Editing a minibinder against a DUF937 domain protein

The target was a DUF937 domain-containing protein from Cyclobacteriaceae, possibly a single domain of it, and the binder was a 73-residue minibinder.

Target sequence: MLQDIINQTEDGLLSDLKGKIGLDEDKAKETLNVSKDSLISSLGKEVGSGNIDGILNMLNAGPGAQNTDLFKNLMAGLNSSYISKLGISPEMASKIGNLVLPMIVSAISGSKSGEIGKVDLMKMLGEGFGGSLMGKAGDLLKGGLGNLFK

Starting binder: EVLILVFRANFYLPDGETVPAWIILYLDKDEDMMIVNLYEHKGKYILRVIFNGKIKYKELTKEEYEKFVKELQ

Predicted starting complex, target first:
């Protein structure tokens, strides 16, 4: 369950933010909220742009995830958000990003034995964005979209 | 089994802007995915579809846009 993954990752991240970075509990919680908002926003943009394969490749790359273009883009977005929303130095933002992003990606990748597929990604996106299943809307879109391809 | 997910998120335009959009993911039982973006940009209402690596656009009337949004809710 995606919520269980977030909860387990959150405890480890809070511990590391306090112990390795030196943040107090309130600041560590604020940093995690900024992290979640940045990552959700960035993933929504990638999905809307059609980059489903890029997300799956990153999540299934194991140790190689950090070398993907998507990981680097997510890191840049995190660091920008930390600077603008937390008011911290670029050096501190980089330290926090280098701690946070690998842990979150690893937690998602490890949430399922075997590869992460398109169904798994859709379930995670539904939980992350509060999305809903739309059977009747799907029928309407499929019929109307068929006309677009004529 | 067919899976349909509807959510609201920002997405990238070709010119580098991001706009809020309704994003619809349609995954059929063969794992073929269609991605639909429904958004307003510069006074126009746009339906953008990605399927099998092809991208198609259609400008909607305001009435068509509002009908689609109502069906997503």
């Amino acid at each position: 369950m995606l919520q269980d993954i977030i909860n387990q990752t959150e405890d480890g991240l809070l511990s590391d933010l306090k112990g390795k970075i030196g943040l107090d509990e309130d600041k560590a919680k604020e940093t995690l909220n900024v992290s979640k908002d940045s990552l959700i926003s960035s993933l929504g943009k990638e999905v809307g742009s059609g980059n489903i394969d890029g997300i799956l490749n990153m999540l299934n790359a194991g140790p190689g995830a950090q070398n993907t273009d998507l990981f680097k883009n997510l890191m840049a977005g995190l660091n920008s958000s930390y600077i603008s929303k937390l008011g911290i130095s670029p050096e501190m933002a980089s330290k926090i990003g280098n701690l946070v992003l690998p842990m979150i990606v690893s937690a998602i990748s490890g949430s399922k034995s075997g590869e992460i597929g398109k169904v798994d990604l859709m379930k995670m996106l539904g939980e992350g964005f509060g999305g809903s299943l739309m059977g009747k809307a799907g029928d309407l879109l499929k019929g109307g979209l068929g006309n677009l391809f004529k | 089994e067919v899976l349909i997910l509807v959510f609201r998120a920002n997405f990238y335009l070709p010119d580098g802007e991001t706009v809020p959009a309704w994003i619809i993911l349609y995954l059929d039982k063969d794992e073929d995915m269609m991605i639909v973006n429904l958004y307003e940009h510069k006074g126009k209402y746009i339906l953008r579809v990605i399927f099998n690596g092809k991208i198609k656009y259609k400008e909607l009337t305001k009435e068509e846009y509002e009908k689609f949004v109502k069906e997503l809710q």

The site on the target comprised a glycine-rich stretch from Ser41 to Ile52, a helical face from Lys118 to Phe129, a short strand from Ser132 to Gly135, and a tail running to Phe149. All structures and outcomes here were computed, so they are plausible predictions that no experiment has checked. Edited residues always belong to the binder, and the residues they touch to the target.

1. The first step made Leu3→Ile/Ala9→Tyr in the binder's first strand. Leu3 had rested on Val119 and Met122, and Ala9 on Gly44 and Phe129. The model suggested lower affinity, so the starting design remained the running best. Ile3 kept the same partners and Tyr9 added hydrogen bonds to Ser41, so the contacts did not explain the loss.

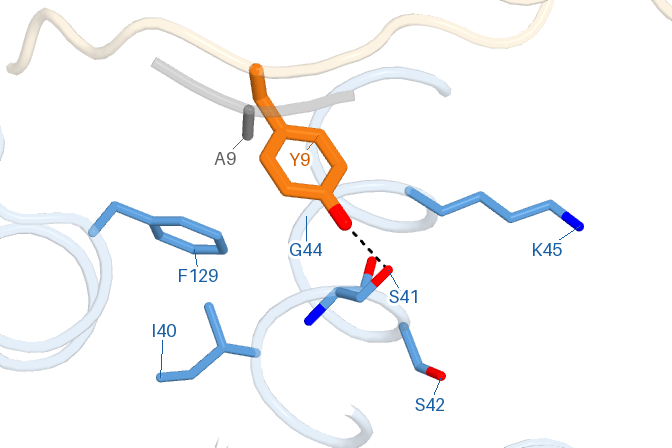
Ala9→Tyr near target Ser41, Gly44 and Phe129, with the old side chain gray, the new one orange and target residues blue. Dashes in these pictures mark polar contacts in a single prediction; the description keeps to bonds found in a majority of the models.

2. Next came Ile4→Met/Leu27→Phe. Ile4 had touched Met134 and Gly138, while Leu27 lay against Lys118, Val119 and Met122. The predicted hold was looser, and both edits were dropped. Met4 made a backbone hydrogen bond with Met134 and reached Leu141, and Phe27 kept leucine's partners. Binder Asp28 gained a salt bridge to Lys142 while binder Glu31 lost its bond to Lys118, leaving no clear cause.

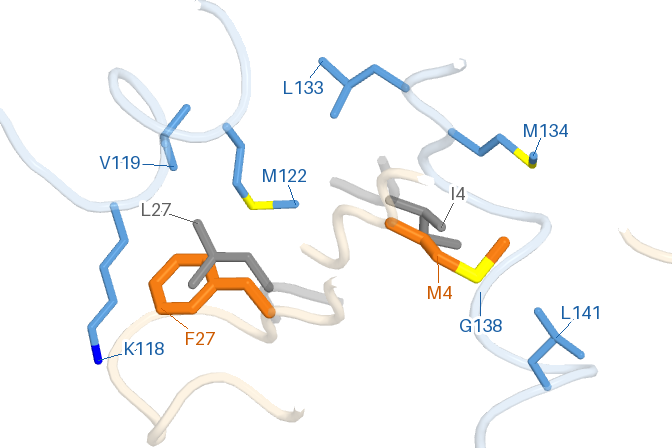
Ile4→Met/Leu27→Phe with target Lys118, Val119, Met122, Met134 and Leu141.

3. Glu31→Asn/Val49→Glu changed a glutamate whose backbone bonded to Lys118 and a fourth-strand valine lying on Phe149. For this pair, computed binding improved, and the design became the running best. Asn31 kept the backbone bond, Glu49 only grazed Leu148, and binder Arg48 lost its bond to Gly48. Nothing in these contacts accounted for the gain.

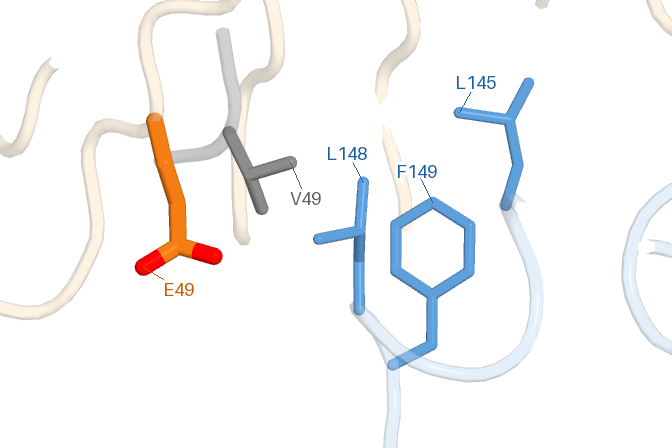
Val49→Glu beside target Leu145, Leu148 and Phe149.

4. Tyr12→Arg replaced a first-strand ring that leaned on Lys45. Predicted affinity came out about level, and the edit was not kept. Arg12 found no lasting partner, and binder Thr18 also slipped off Lys45, suggesting that this packing contributed little.

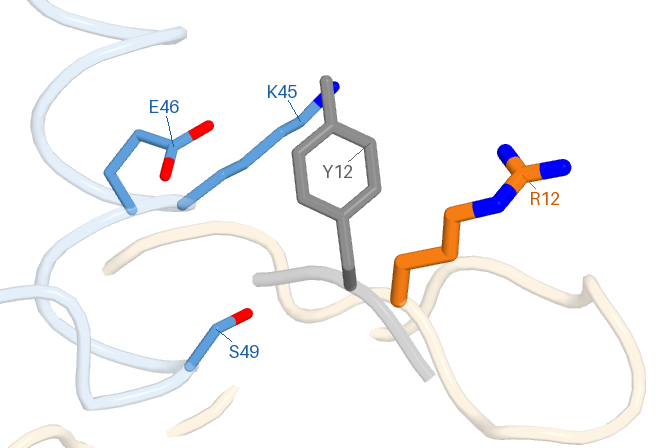
Tyr12→Arg near target Lys45, Glu46 and Ser49.

5. Before Phe7→Ile/Asn37→Tyr, Phe7 touched Val47 and Phe129, and Asn37, in the third strand, bonded to the Gly48 backbone. Grafting these edits onto the running best loosened its modelled grip, and they were discarded. Ile7 touched Phe129 and Gly131 but left Val47, while Tyr37 bonded to the backbones of Val47 and Gly48. Losing an aromatic partner for Phe129 may have outweighed the extra bonding, though either edit could have been responsible.

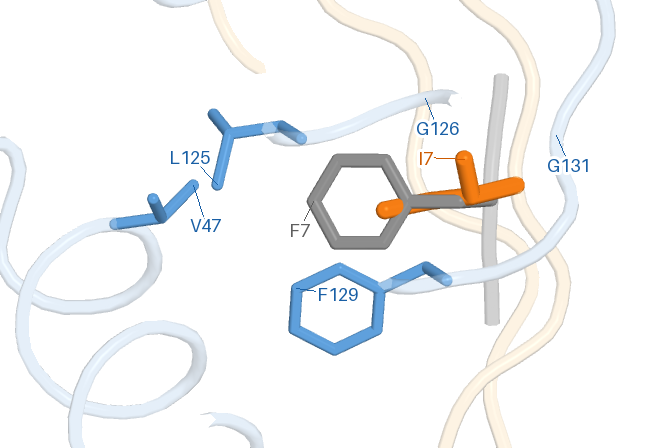
Phe7→Ile among target Val47, Phe129 and Gly131.

6. Tyr12→Leu/Ile24→Val altered the ring on Lys45 and a second-strand residue that brushed Phe149. The model put affinity about where it had been, so the running best stood. Leu12 only skimmed Lys45 and Ser49, while Val24 settled onto Phe149. Again the ring at binder position 12 seemed dispensable.

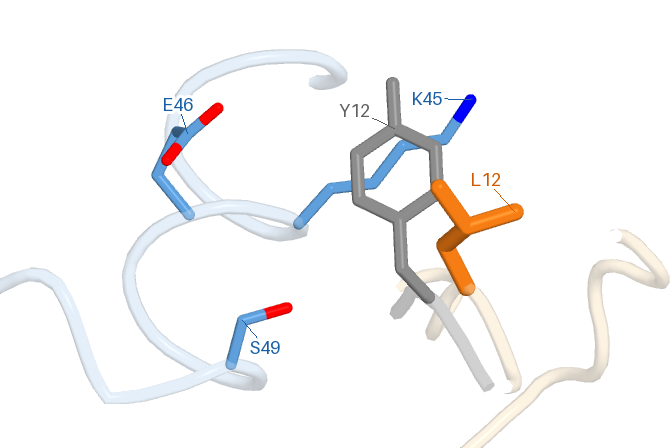
Tyr12→Leu near target Lys45, Glu46 and Ser49.

7. This step made Val6→Asn/Phe7→Trp. Val6 had paired its backbone with Ser132 and touched Met134, and Phe7 had contacted Val47 and Phe129. The predicted hold was far looser, and neither edit survived. Asn6 kept the backbone bond but lost Met134, and both Trp7 and binder Ala9 lost Phe129. A polar amide probably suited the methionine poorly, and the larger indole may not have fitted beside Phe129.

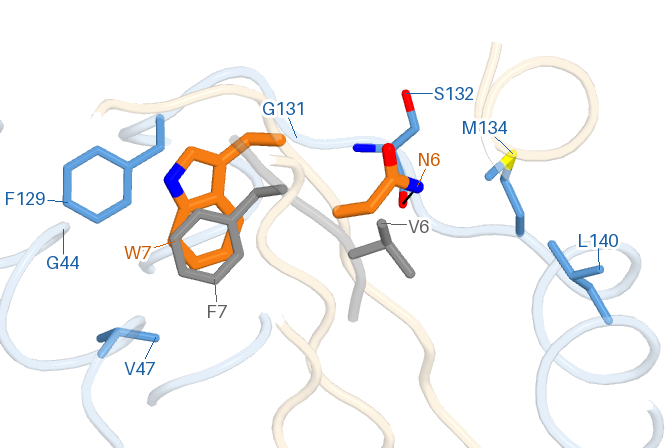
Val6→Asn/Phe7→Trp with target Val47, Phe129, Ser132 and Met134.

8. Phe11→Val/Thr18→Glu replaced residues resting on Gly48 and Lys45, respectively. Here computed binding got better, and both edits were carried forward. Val11 still covered Gly48, while Glu18, in the second strand, added a salt bridge to its packing on Lys45. Binder Tyr12 gained a hydrogen bond to Glu46, although binder Val6 lost its bond to Ser132. The charge pair was a plausible cause, but the smaller residue at position 11 may also have helped.

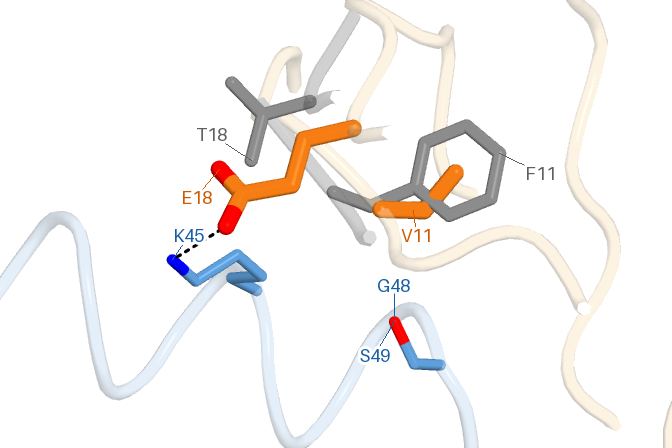
Phe11→Val/Thr18→Glu facing target Lys45, Gly48 and Ser49.

9. Tyr12→Arg/Ile23→Val followed. Tyr12 by then touched Lys45 and hydrogen-bonded to Glu46 and Ser49, and Ile23 sat on Gly48. Predicted affinity was essentially flat, and the pair was set aside. Val23 stayed on Gly48. Arg12 formed a salt bridge with Glu46 but lay near the positive Lys45, so attraction and repulsion may have cancelled.

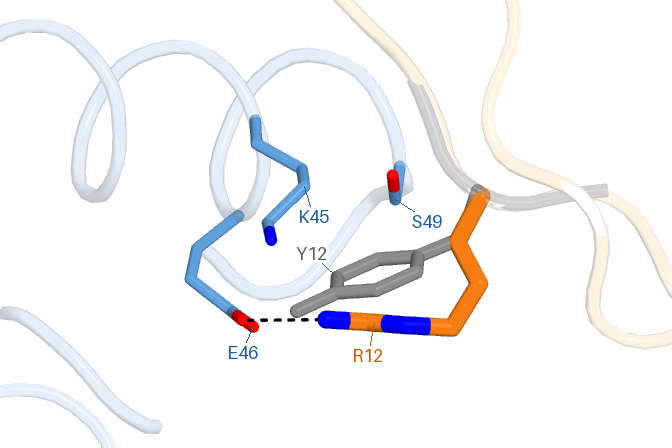
Tyr12→Arg alongside target Lys45, Glu46 and Ser49.

10. Val11→Trp/Tyr12→Trp put indoles where valine had covered Gly48 and tyrosine had engaged Lys45, Glu46 and Ser49. Adding them to the running best weakened its predicted grip, so they were dropped. Trp11 still touched only Gly48, and Trp12 kept Lys45 without tyrosine's hydrogen bonds. Binder Phe7 and Ala9 came off Gly44, hinting that the bulk shifted the sheet against this helix.

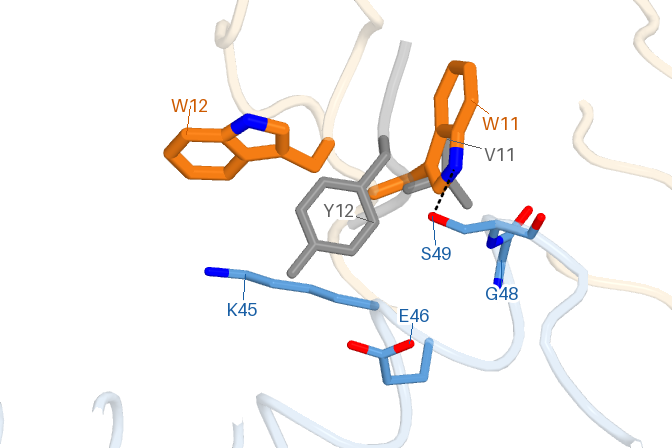
Val11→Trp/Tyr12→Trp against target Lys45, Glu46, Gly48 and Ser49.

11. In the fourth strand, Leu47→Ala/Ile50→Met changed a leucine on Leu148 and an isoleucine on Ser49 and Gly50. The model suggested little change in affinity, and the running best stayed. Ala47 touched Phe149, and Met50 kept only Ser49. Several other binder residues traded contacts with Leu148 and Phe149, as though the target's tail could settle in more than one way.

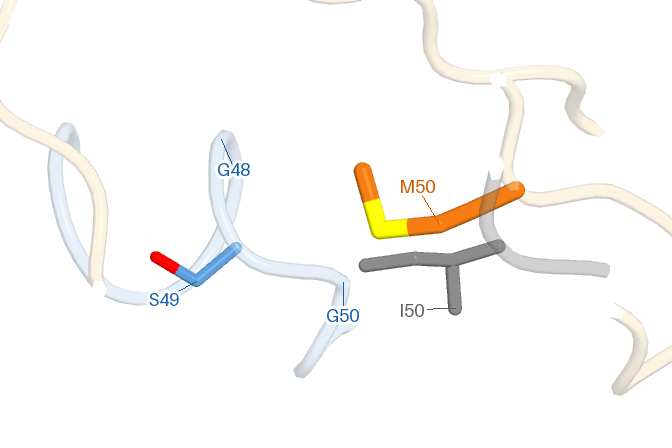
Ile50→Met beside target Gly48, Ser49 and Gly50.

12. Val11→Met/Ile50→Arg revisited the valine on Gly48 and the isoleucine on Ser49 and Gly50. The effect was a looser computed hold, and the pair was rejected. Met11 remained on Gly48, but Arg50 hardly reached either former partner, and binder Tyr12 lost its bond to Glu46. A long, charged side chain probably covered these small residues poorly, though Met11 could have shared the blame.

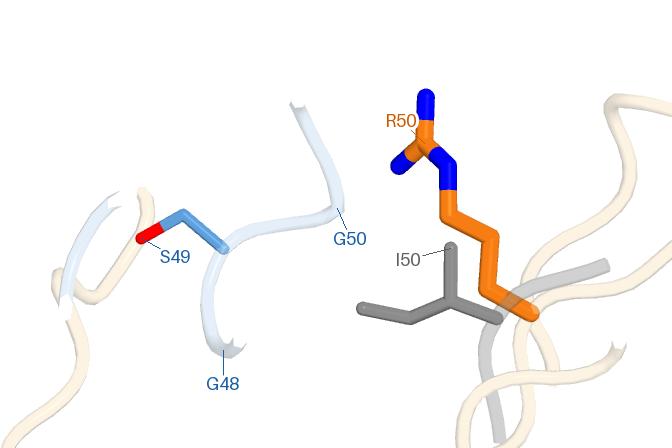
Ile50→Arg beside target Gly48, Ser49 and Gly50.

13. Val6→Trp enlarged a residue that by then only grazed Gly131, Ser132, Met134 and Leu140. With this edit, predicted binding improved, giving a new running best. Trp6 lay against Ser132, Met134 and Leu140, and the backbone bond to Ser132 returned. Binder Leu3 also reached Leu133. The indole likely filled hydrophobic space that valine could not span, steadying the pairing of the two strands.

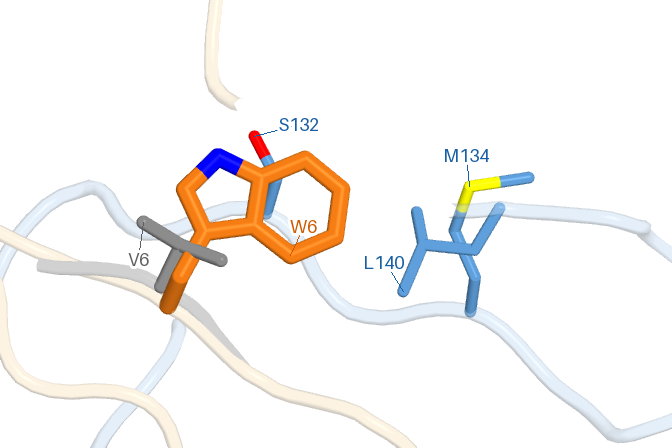
Val6→Trp with target Ser132, Met134 and Leu140.

14. Phe7→Ser removed the ring lying against Phe129. Predicted affinity went down, and phenylalanine was retained. Ser7 still touched Phe129, but binder Leu3 lost Leu133 and binder Ile4 lost its backbone bond to Met134. Serine presumably buried much less of the target's ring, with effects that spread along the strand.

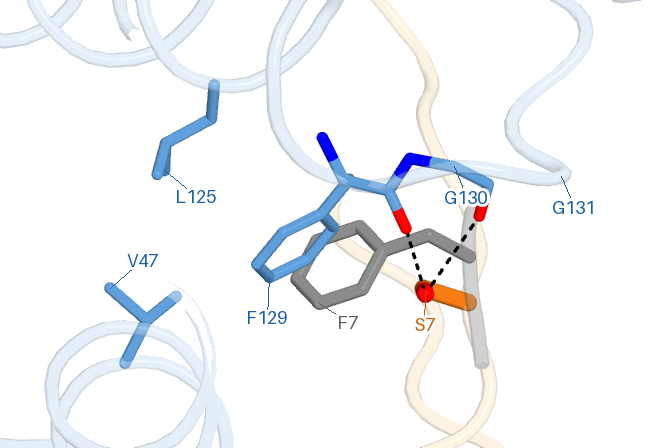
Phe7→Ser among target Val47, Leu125 and Phe129.

15. Leu5→Asp changed a first-strand residue nestled among Met122, Leu125, Gly126, Gly131 and Leu133. Placed in the running best, it slackened the modelled grip and was discarded. Asp5 retained only Gly126, and binder Ile4 lost its backbone bond to Met134. A short carboxylate, costly to strip of water, was probably a poor match for this nonpolar pocket.

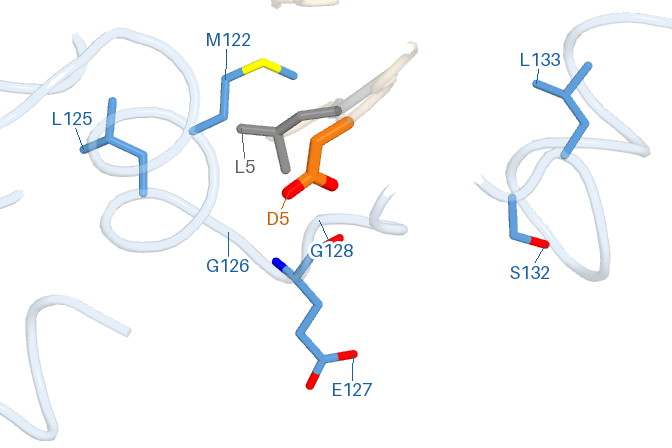
Leu5→Asp among target Met122, Leu125, Gly126 and Leu133.

16. Val2→Gln altered a loop residue that touched Lys136 and paired with its backbone. The model left affinity about where it was, and valine stayed. Gln2 made the same contacts, consistent with an interaction that depended mainly on the backbone.

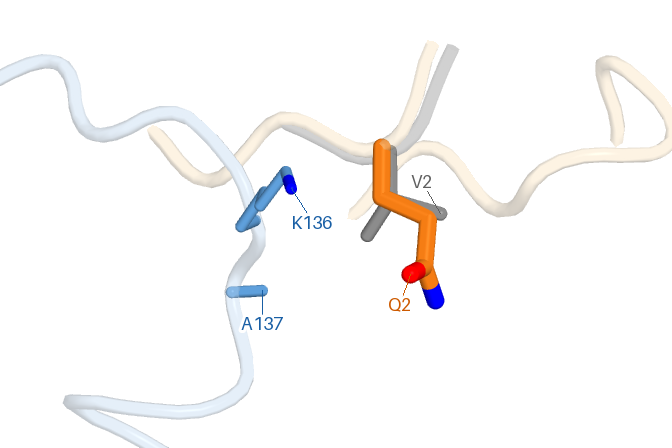
Val2→Gln next to target Lys136 and Ala137.

17. Leu5→Lys/Leu27→Met replaced the leucine in the pocket between Met122 and Leu133 and the one on Lys118, Val119 and Met122. The predicted hold was looser, and neither edit was kept. Met27 preserved its partners, whereas Lys5 held only Met122 and Gly126. Binder Glu1 gained a salt bridge to Lys123, but binder Ile4 again lost its bond to Met134. Given the aspartate result, charge at position 5 was the likelier cause.

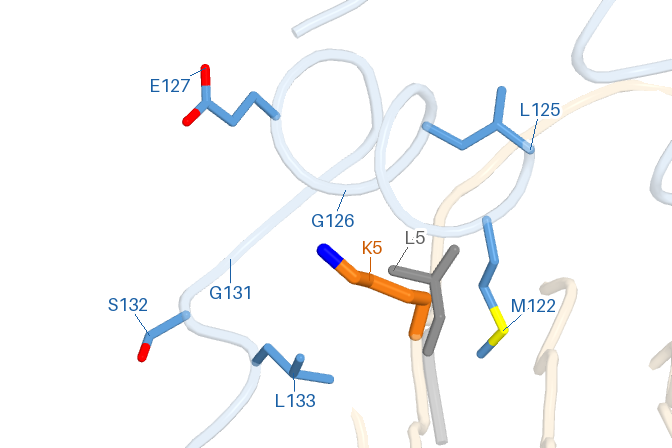
Leu5→Lys among target Met122, Leu125, Gly126 and Leu133.

The best design overall came from step 13 and carried Val6→Trp/Phe11→Val/Thr18→Glu/Glu31→Asn/Val49→Glu. It was predicted to bind far better than the start, with a confidently modelled interface.

Final binder: EVLILWFRANVYLPDGEEVPAWIILYLDKDNDMMIVNLYEHKGKYILREIFNGKIKYKELTKEEYEKFVKELQ

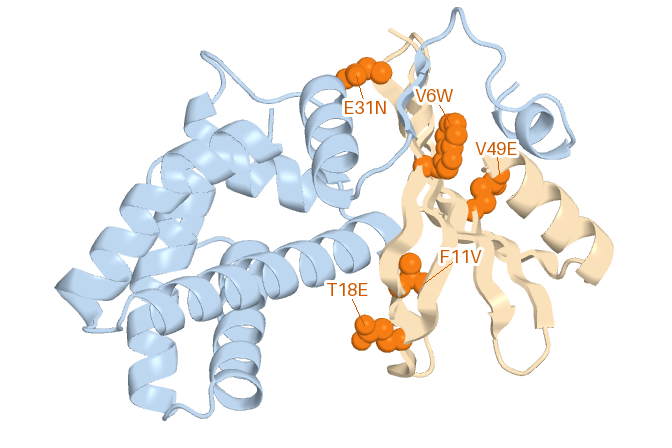
The whole final complex, with the target pale blue, the binder pale orange and side chains that differ from the start as orange spheres.

The predictions favored a binder whose first strand paired with target Ser132 and Met134 and carried well-fitted hydrophobic side chains. Single edits supported leucine at binder position 5 for the Met122 pocket, tryptophan at 6 over Met134 and Leu140, and phenylalanine at 7 against Phe129. Valine at 11 over Gly48 and glutamate at 18 beside Lys45 were favored only as a pair, as were Asn31 and Glu49, for less evident reasons. Binder positions 2 and 12 tolerated some change. The things to avoid, by these predictions, were charge at position 5, replacing Phe7 and, less certainly because the edits were paired, asparagine at 6, arginine at 50 and bulky residues at 9 or 11 facing the target's glycines.